# Designing a nanobody against glutamate 5-kinase

Target, glutamate 5-kinase (possibly a single domain): MGMREELQAELSEAFDDPDGLADTVKPVAGSRTVKGGYDPEIGGTVPASTFHYAGRGVFGSYLAKEIDGSRIQTEDVKLLVLQNELLEGQAGAVTDVPAAPKIGDQVSGYRVLNVSEDPARATWTLQLRK

Starting nanobody, numbered sequentially rather than by an antibody scheme: QVKLEESGGGLVQAGGSLRLSCAASERLSDDNAFAWFRQAPGAEREFVAVIFVGVDVAYYADSVKGRFTISRDNAKVTVYLQMNNLKREDTAVYFCAVSRRVRLYYSESNMDYWGQGTQVTVSS

The two are predicted to dock like this:
């Protein structure tokens, strides 16, 4: 088991642990509008669509030392999710395919302003704003 | 104490459909999850589907994906299981359950409240 999988297993266990993070873990729903247009592979137009993903995560605040009043603001929300737990699909259609969040996505009623990951590529950290 | 009451079970021919309902005795918290489990004769109780109360996110066992749909009402007191294209292997007692935790995987041991079950029998 490598570093990524080991960290993911440990954090997943903490998300389930009542003495750990379980009381703070919330369900997460995300979406992204995918523009339509001409698709040369099929020789026709495709309509616009919405890409959905879902998972769970922990919402938090930025530390005072992280807030600079421009890129990171006081009202911004930090969301931590495991990369292997954020999956494509929505209610009734969630798959086993991991989904990567992107800037501009809508997540749990917020707009995604930034996406970063830890050095082991085990987690996503999302900067969210209403 | 949350009480759960299932209904809608019965006898159905293979390929048929059935809709189960589960009523909770009180409104559930947004952090709760409604789940369906089932237990075939001589087997352990197995996970079927879960839906979160606070967001419209659902997960399914591989054996039922594409055939079963879990949903819940806006009052957060009733969960449904729409079962389509039923197979003999779907014959079981179906149980409604509630968890007070958000998990990736739900098992019998991590649910907090249980209904008494409703029988579903799929004939050839």
């Amino acid at each position: 088991m490598g570093m990524r999988e080991e960290l993911q297993a440990e954090l997943s266990e903490a998300f389930d642990d009542p003495d750990g993070l379980a009381d703070t873990v919330k369900p997460v729903a995300g979406s992204r509008t995918v523009k339509g247009g001409y698709d040369p592979e099929i020789g026709g137009t495709v309509p616009a669509s919405t890409f959905h993903y879902a998972g769970r995560g922990v919402f938090g605040s930025y530390l005072a030392k992280e807030i600079d009043g421009s890129r990171i603001q006081t009202e911004d929300v930090k969301l931590l999710v495991l990369q292997n737990e954020l999956l494509e699909g929505q209610a009734g259609a969630v798959t086993d395919v991991p989904a990567a969040p992107k800037i501009g996505d809508q997540v749990s009623g917020y707009r995604v302003l930034n996406v970063s990951e830890d050095p082991a590529r085990a987690t996503w950290t999302l900067q969210l704003r209403k | 104490q949350v009480k759960l009451e299932e209904s809608g079970g019965g006898l159905v021919q293979a390929g048929g459909s059935l809709r189960l309902s589960c009523a909770a005795s009180e409104r559930l918290s947004d952090d709760n999850a409604f789940a369906w489990f089932r237990q075939a004769p001589g087997a352990e109780r197995e996970f079927v589907a879960v839906i979160f109360v606070g967001v419209d996110v659902a997960y399914y066992a591989d054996s039922v994906k594409g055939r079963f749909t879990i949903s819940r009402d806006n009052a957060k007191v009733t969960v449904y299981l729409q079962m389509n294209n039923l197979k003999r292997e779907d014959t079981a007692v179906y149980f409604c359950a509630v968890s007070r935790r958000v998990r990736l995987y739900y098992s019998e041991s991590n649910m907090d409240y249980w209904g008494q079950g409703t029988q579903v029998t799929v004939s050839s």

All structures and effects on binding here are computed estimates, presumably reasonable but not measured.

## The CDR3 loop

What does R101→S, in the binder's CDR3, do to binding?

Prediction: The change is predicted to weaken binding. Arginine rests against target A22 and forms a salt bridge with D23, whereas serine hydrogen-bonds to the backbone of target D16. The binder shifts: its D31 trades a salt bridge with target K26 for contact with D23, and its V57 and Y59 leave target A54 and V94. A long side chain at 101 may help hold the binder in place. The starting design remains the reference, the best design so far.

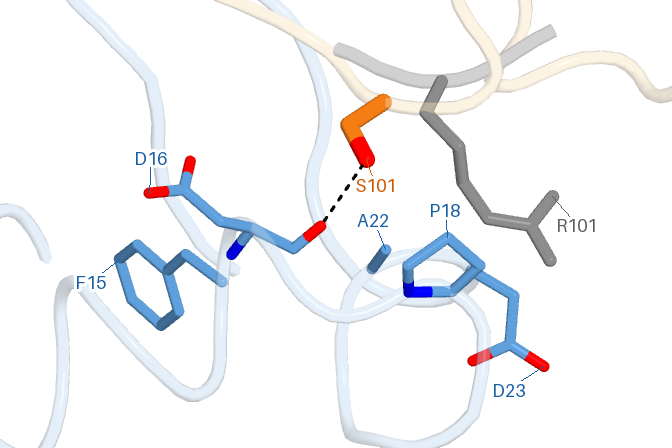
R101→S beside target D16, P18, A22 and D23, with the old side chain gray, the new one orange and target residues blue. Throughout, dashed lines are the polar contacts of just the one model drawn; only those that persist from model to model count as bonds in the text.

How does R101→Y + V102→P + L104→P fare?

Prediction: This mutant scores far below the reference and cannot be placed reliably on the target. In the reference, binder V102 lies against target V25, K26, P27 and R56, with a backbone hydrogen bond to R56, while binder L104 touches target E85. Proline restricts the backbone and lacks an amide hydrogen, so it may distort the loop, though no change is isolated here.

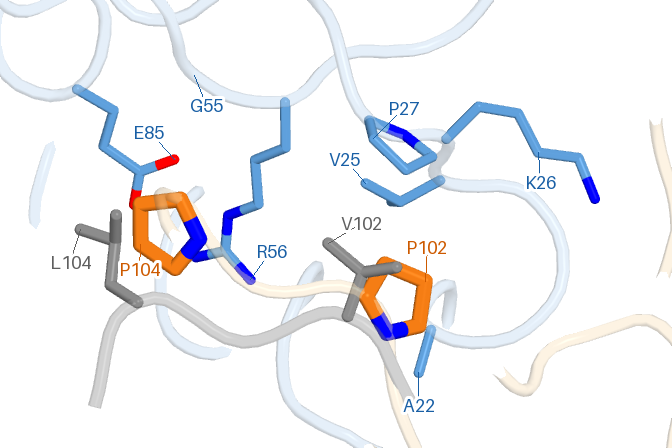
V102→P and L104→P near target V25, K26, P27, R56 and E85.

What happens with L104→M alone?

Prediction: The modelled interface improves. Methionine keeps leucine's contact with target E85 and also reaches R56, while binder R103 settles against target D16. The longer, unbranched side chain probably fits better along the hydrocarbon parts of the charged target residues. This mutant becomes the reference.

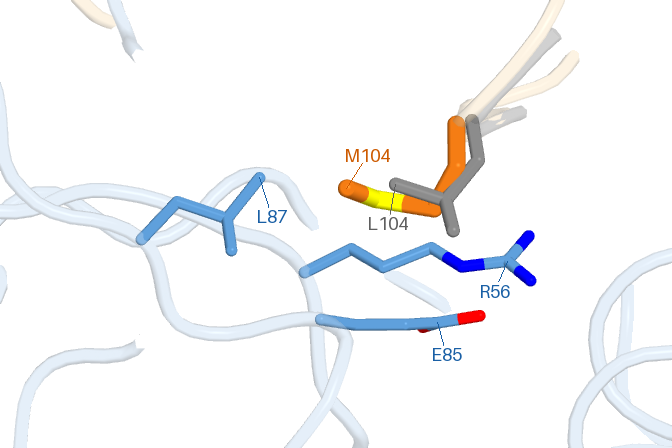
L104→M beside target R56, E85 and L87.

## CDR1 and CDR2 alongside CDR3

What is the effect of V57→N + Y59→N + R101→L?

Prediction: The predicted effect is strongly negative. In CDR2, V57 and Y59 sit against target A54 and V94 respectively, but the asparagines only graze that surface. Leucine at 101 meets target P18 and A22 without the D23 salt bridge, and binder R103 leaves target D16. Small polar amides plausibly suit the nonpolar patch under CDR2 poorly, although the leucine may share the blame.

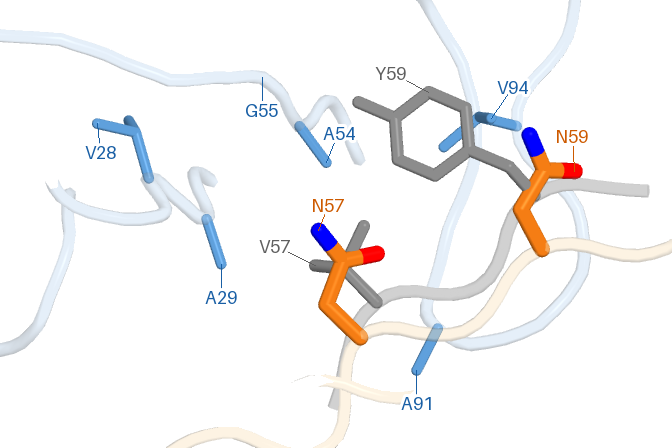
V57→N and Y59→N near target V28, A54, G55, A91 and V94.

How does F34→M + M104→L compare with the reference?

Prediction: It scores below the reference. Position 34, in CDR1, has no lasting target contact with either side chain. Returning to leucine at 104 gives up the contact with target R56, along with that between binder R103 and target D16. Undoing the earlier gain could account for the result, though an effect of F34→M within the nanobody cannot be excluded.

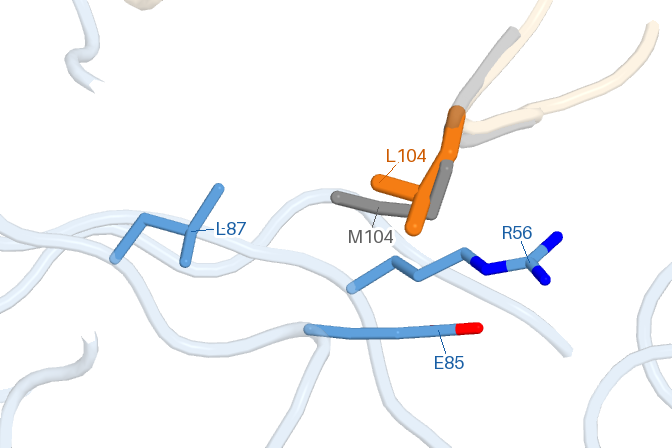
M104→L beside target R56, E85 and L87.

What follows from D56→N + R101→Y?

Prediction: This mutant is predicted to bind more tightly. Tyrosine gives up the salt bridge with target D23 but covers P18 as well as A22, and aromatic rings often pair well with proline. Binder R103 switches from resting against target D16 to hydrogen-bonding with its backbone. At binder position 56, neither residue touches the target consistently in this comparison. Both changes enter the reference.

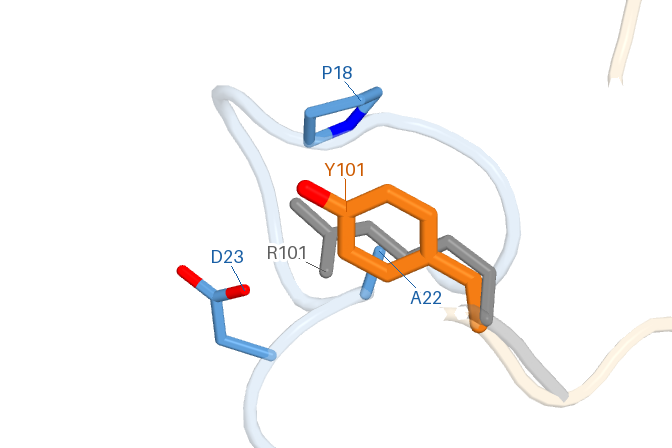
R101→Y beside target P18, A22 and D23.

What if Y101→R is made while binder N56 stays?

Prediction: The modelled interface deteriorates. The salt bridge with target D23 returns, but the P18 contact disappears, as does the hydrogen bond from binder R103 to target D16. This isolates position 101: in this setting, tyrosine's contacts appear to be worth more than the charge pair.

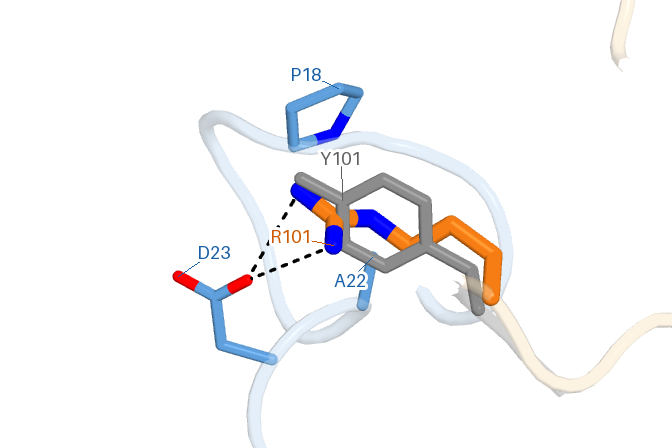
Y101→R beside target P18, A22 and D23.

## Around binder positions 59 and 102

How does the interface respond to Y59→L in CDR2?

Prediction: The predicted effect is negative. Leucine touches target V94 just as tyrosine does, so the contacts do not explain the difference. The broad, flat ring may offer a fit that a branched side chain cannot.

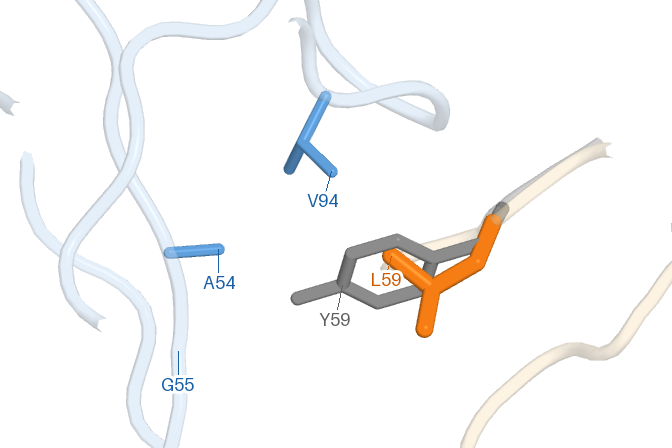
Y59→L near target A54, G55 and V94.

What does V102→H do in CDR3?

Prediction: It is predicted to weaken binding greatly, and no dependable binding arrangement emerges. Valine sits among target V25, K26, P27 and R56, where the loop also makes its backbone hydrogen bond. Histidine is larger and more polar, and probably cannot occupy the same space.

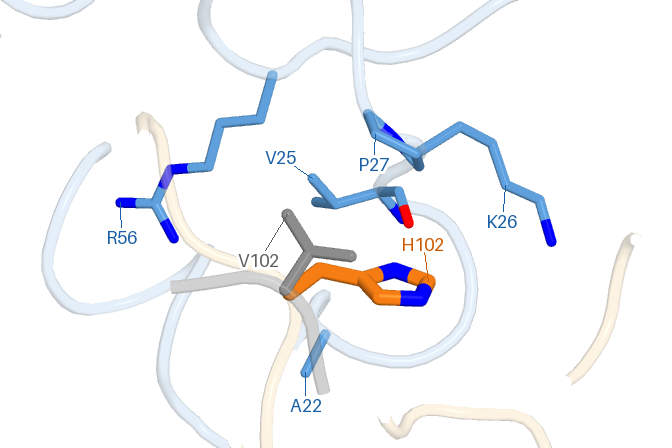
V102→H among target V25, K26, P27 and R56.

Where does Y59→I + Y101→R stand?

Prediction: It scores far below the reference, with no trustworthy placement on the target. The changes remove the rings that meet target V94 and P18. Y101→R alone costs less, which suggests that isoleucine at 59 adds to the loss and that hydrophobicity alone is not enough there.

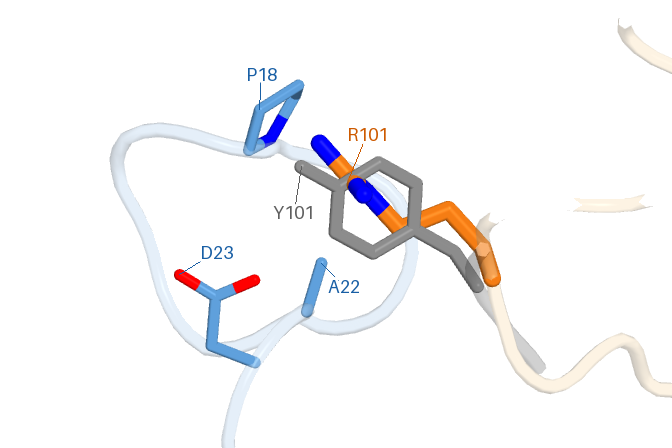
Y101→R, one of the paired changes, near target P18, A22 and D23.

What comes of D31→Y + V102→Q?

Prediction: The modelled interface deteriorates sharply, leaving the binder's position uncertain. Tyrosine in CDR1 cannot reproduce the salt bridge between binder D31 and target K26. Glutamine puts a long polar chain where valine meets that same lysine and its neighbors. Either change could be responsible.

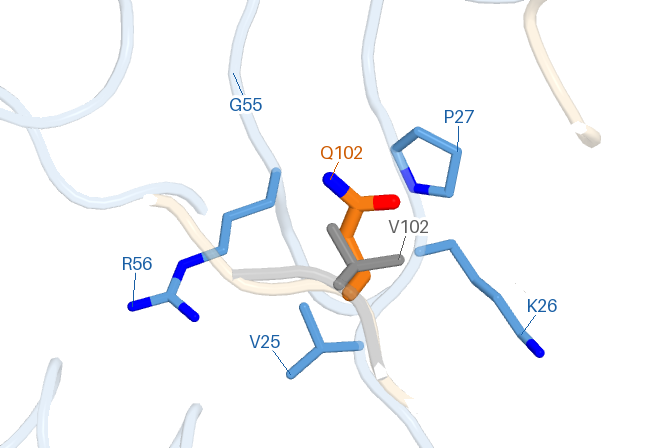
V102→Q among target V25, K26, P27 and R56.

And what of A58→N + V102→L?

Prediction: This mutant is predicted to bind much more weakly, and its contacts cannot be assigned with confidence. In the reference, binder A58 makes a backbone-to-backbone hydrogen bond with target V94, which asparagine might disturb. Leucine keeps position 102 nonpolar but adds length. The result fits a tight size limit there, although the paired change prevents a firm conclusion.

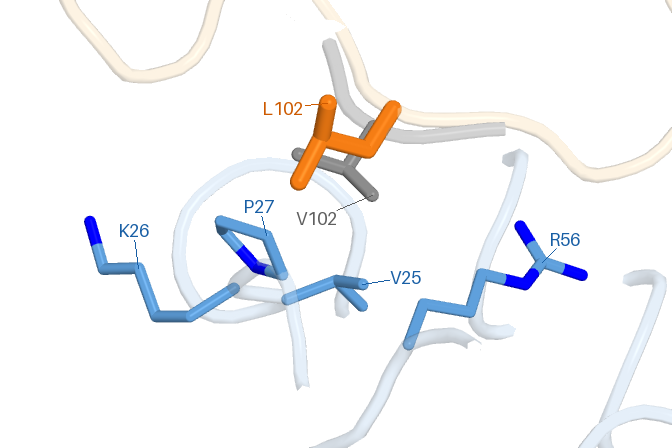
V102→L among target V25, K26, P27 and R56.

## The loops facing target A22, P27 and A54

How does F52→N + Y101→F affect binding?

Prediction: The pair is predicted to weaken binding. Asparagine at binder position 52, in CDR2, still touches target P27, and phenylalanine at 101 keeps target P18 and A22 while adding D23. No lost contact explains the result, but the smaller surface at 52 or the missing hydroxyl at 101 could matter.

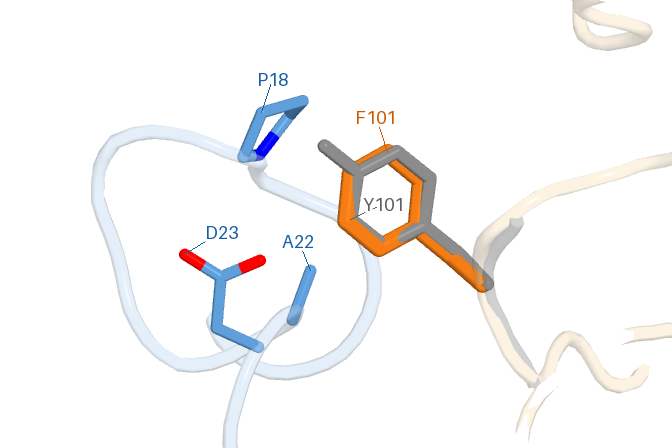
Y101→F beside target P18, A22 and D23.

What is the result of V57→W + Y59→I + Y101→R?

Prediction: Predicted binding is about unchanged, so the reference stays. Where valine meets target A54, tryptophan also spreads over H52, G89, G92 and A93, and binder V55 gains target V28 and A29. Binder I59 touches target V94, R101 pairs with target D23, and R103 touches target D16 without its hydrogen bond. Since Y59→I + Y101→R alone scores far below the reference, V57→W offsets a large loss, probably through its wider packing.

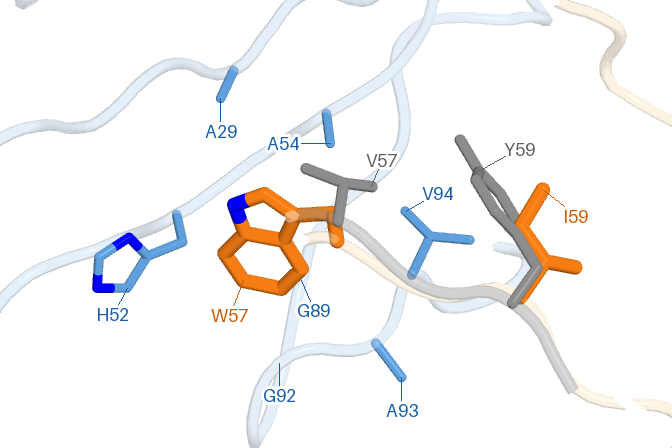
V57→W and Y59→I near target H52, A54, G89, G92, A93 and V94.

How does D30→N + D31→L + Y101→F turn out?

Prediction: It scores below the reference. In CDR1, position 30 makes no consistent contact before or after, while leucine at 31 loses both the packing and the salt bridge with target K26. Binder F101 again meets target P18, A22 and D23. The lost charge pair is a plausible cause, but Y101→F may contribute too.

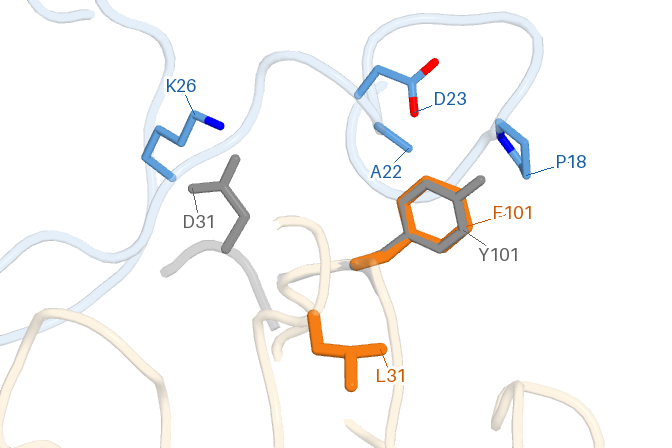
Y101→F and D31→L near target P18, A22, D23 and K26.

What does V57→S do by itself?

Prediction: The predicted effect is strongly negative. Serine touches target A91 instead of A54. Together with the asparagine and tryptophan mutants, this suggests that binder position 57 needs nonpolar bulk to cover the surface around target A54.

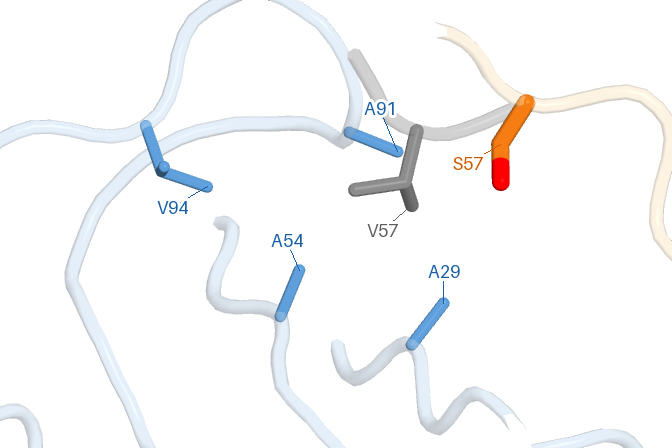
V57→S near target A29, A54, A91 and V94.

What happens with F52→W + V57→W + Y101→R?

Prediction: The combination is predicted to strengthen binding and becomes the reference. Binder W52 lies on target A54 and G55, whereas phenylalanine meets P27. Binder W57 covers target H52, A54, G89, Q90, G92, A93 and V94, and binder V55 gains target V28 and A29. In CDR3, R101 trades target P18 for the D23 salt bridge, V102 loses target V25, and R103 loses its hydrogen bond to the target D16 backbone.

Because Y101→R alone is unfavorable, the gain probably comes from CDR2, where broad rings can lie close to a surface rich in glycine and alanine. The separate contribution of W52 is unknown.

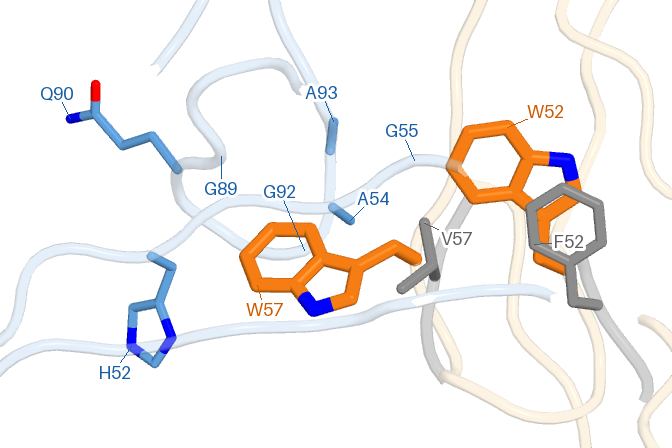
V57→W and F52→W near target H52, A54, G55, G89, Q90, G92 and A93.

What is the effect of D30→M + A58→L + M104→H?

Prediction: The mutant is predicted to bind far more weakly, with no reliable model of the complex. In the reference, binder D30 only brushes target P27, but A58 shares backbone hydrogen bonds with target G92 and V94, and M104 lies against target R56, E85 and L87. Leucine may crowd the backbone pairing, and histidine may fit less readily than flexible methionine. Their effects cannot be separated.

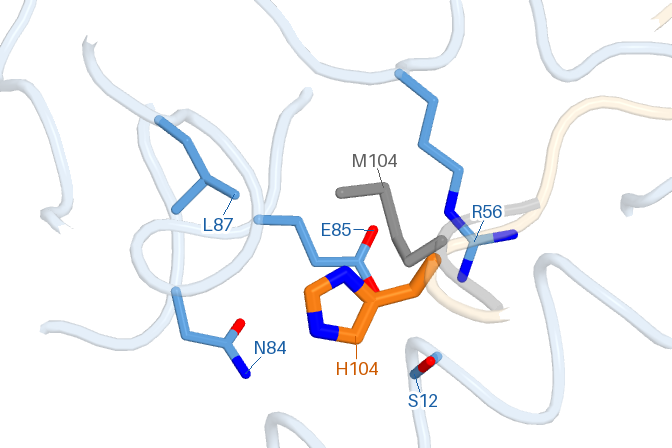
M104→H near target R56, E85 and L87.

## The whole interface

The best design overall carries F52→W + D56→N + V57→W + L104→M, with R101 as at the start. It scores far above the starting nanobody, and its interface is predicted with confidence.

Its sequence: QVKLEESGGGLVQAGGSLRLSCAASERLSDDNAFAWFRQAPGAEREFVAVIWVGVNWAYYADSVKGRFTISRDNAKVTVYLQMNNLKREDTAVYFCAVSRRVRMYYSESNMDYWGQGTQVTVSS

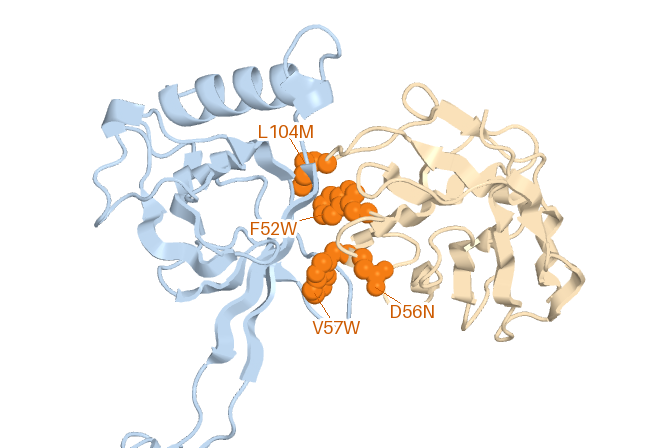
The final complex, with the target pale blue, the binder pale orange and side chains that differ from the start as orange spheres.

In CDR2, the predictions favor broad aromatic side chains. The clearest case is tryptophan at 57, covering target A54 and the stretch from G89 to V94. Tyrosine at 59 is preferred over leucine or isoleucine. Tryptophan at 52 and a small alanine at 58, whose backbone pairs with the target's, also fit, although neither position is tested alone.

In CDR3, they favor compact valine at 102 against target K26, P27 and R56, and flexible methionine at 104 along target R56, E85 and L87. Position 101 accepts tyrosine against target P18 or arginine paired with target D23, with tyrosine ahead in the direct comparison. Salt bridges from binder D31 to target K26 and from binder R103 to target D16 complete the modelled interface.

The predictions argue against small polar residues at 57, serine at 101 and larger side chains at 102. On the less certain evidence of combined changes, they also discourage proline at 102 and 104, bulk at 58 and loss of the negative charge at 31.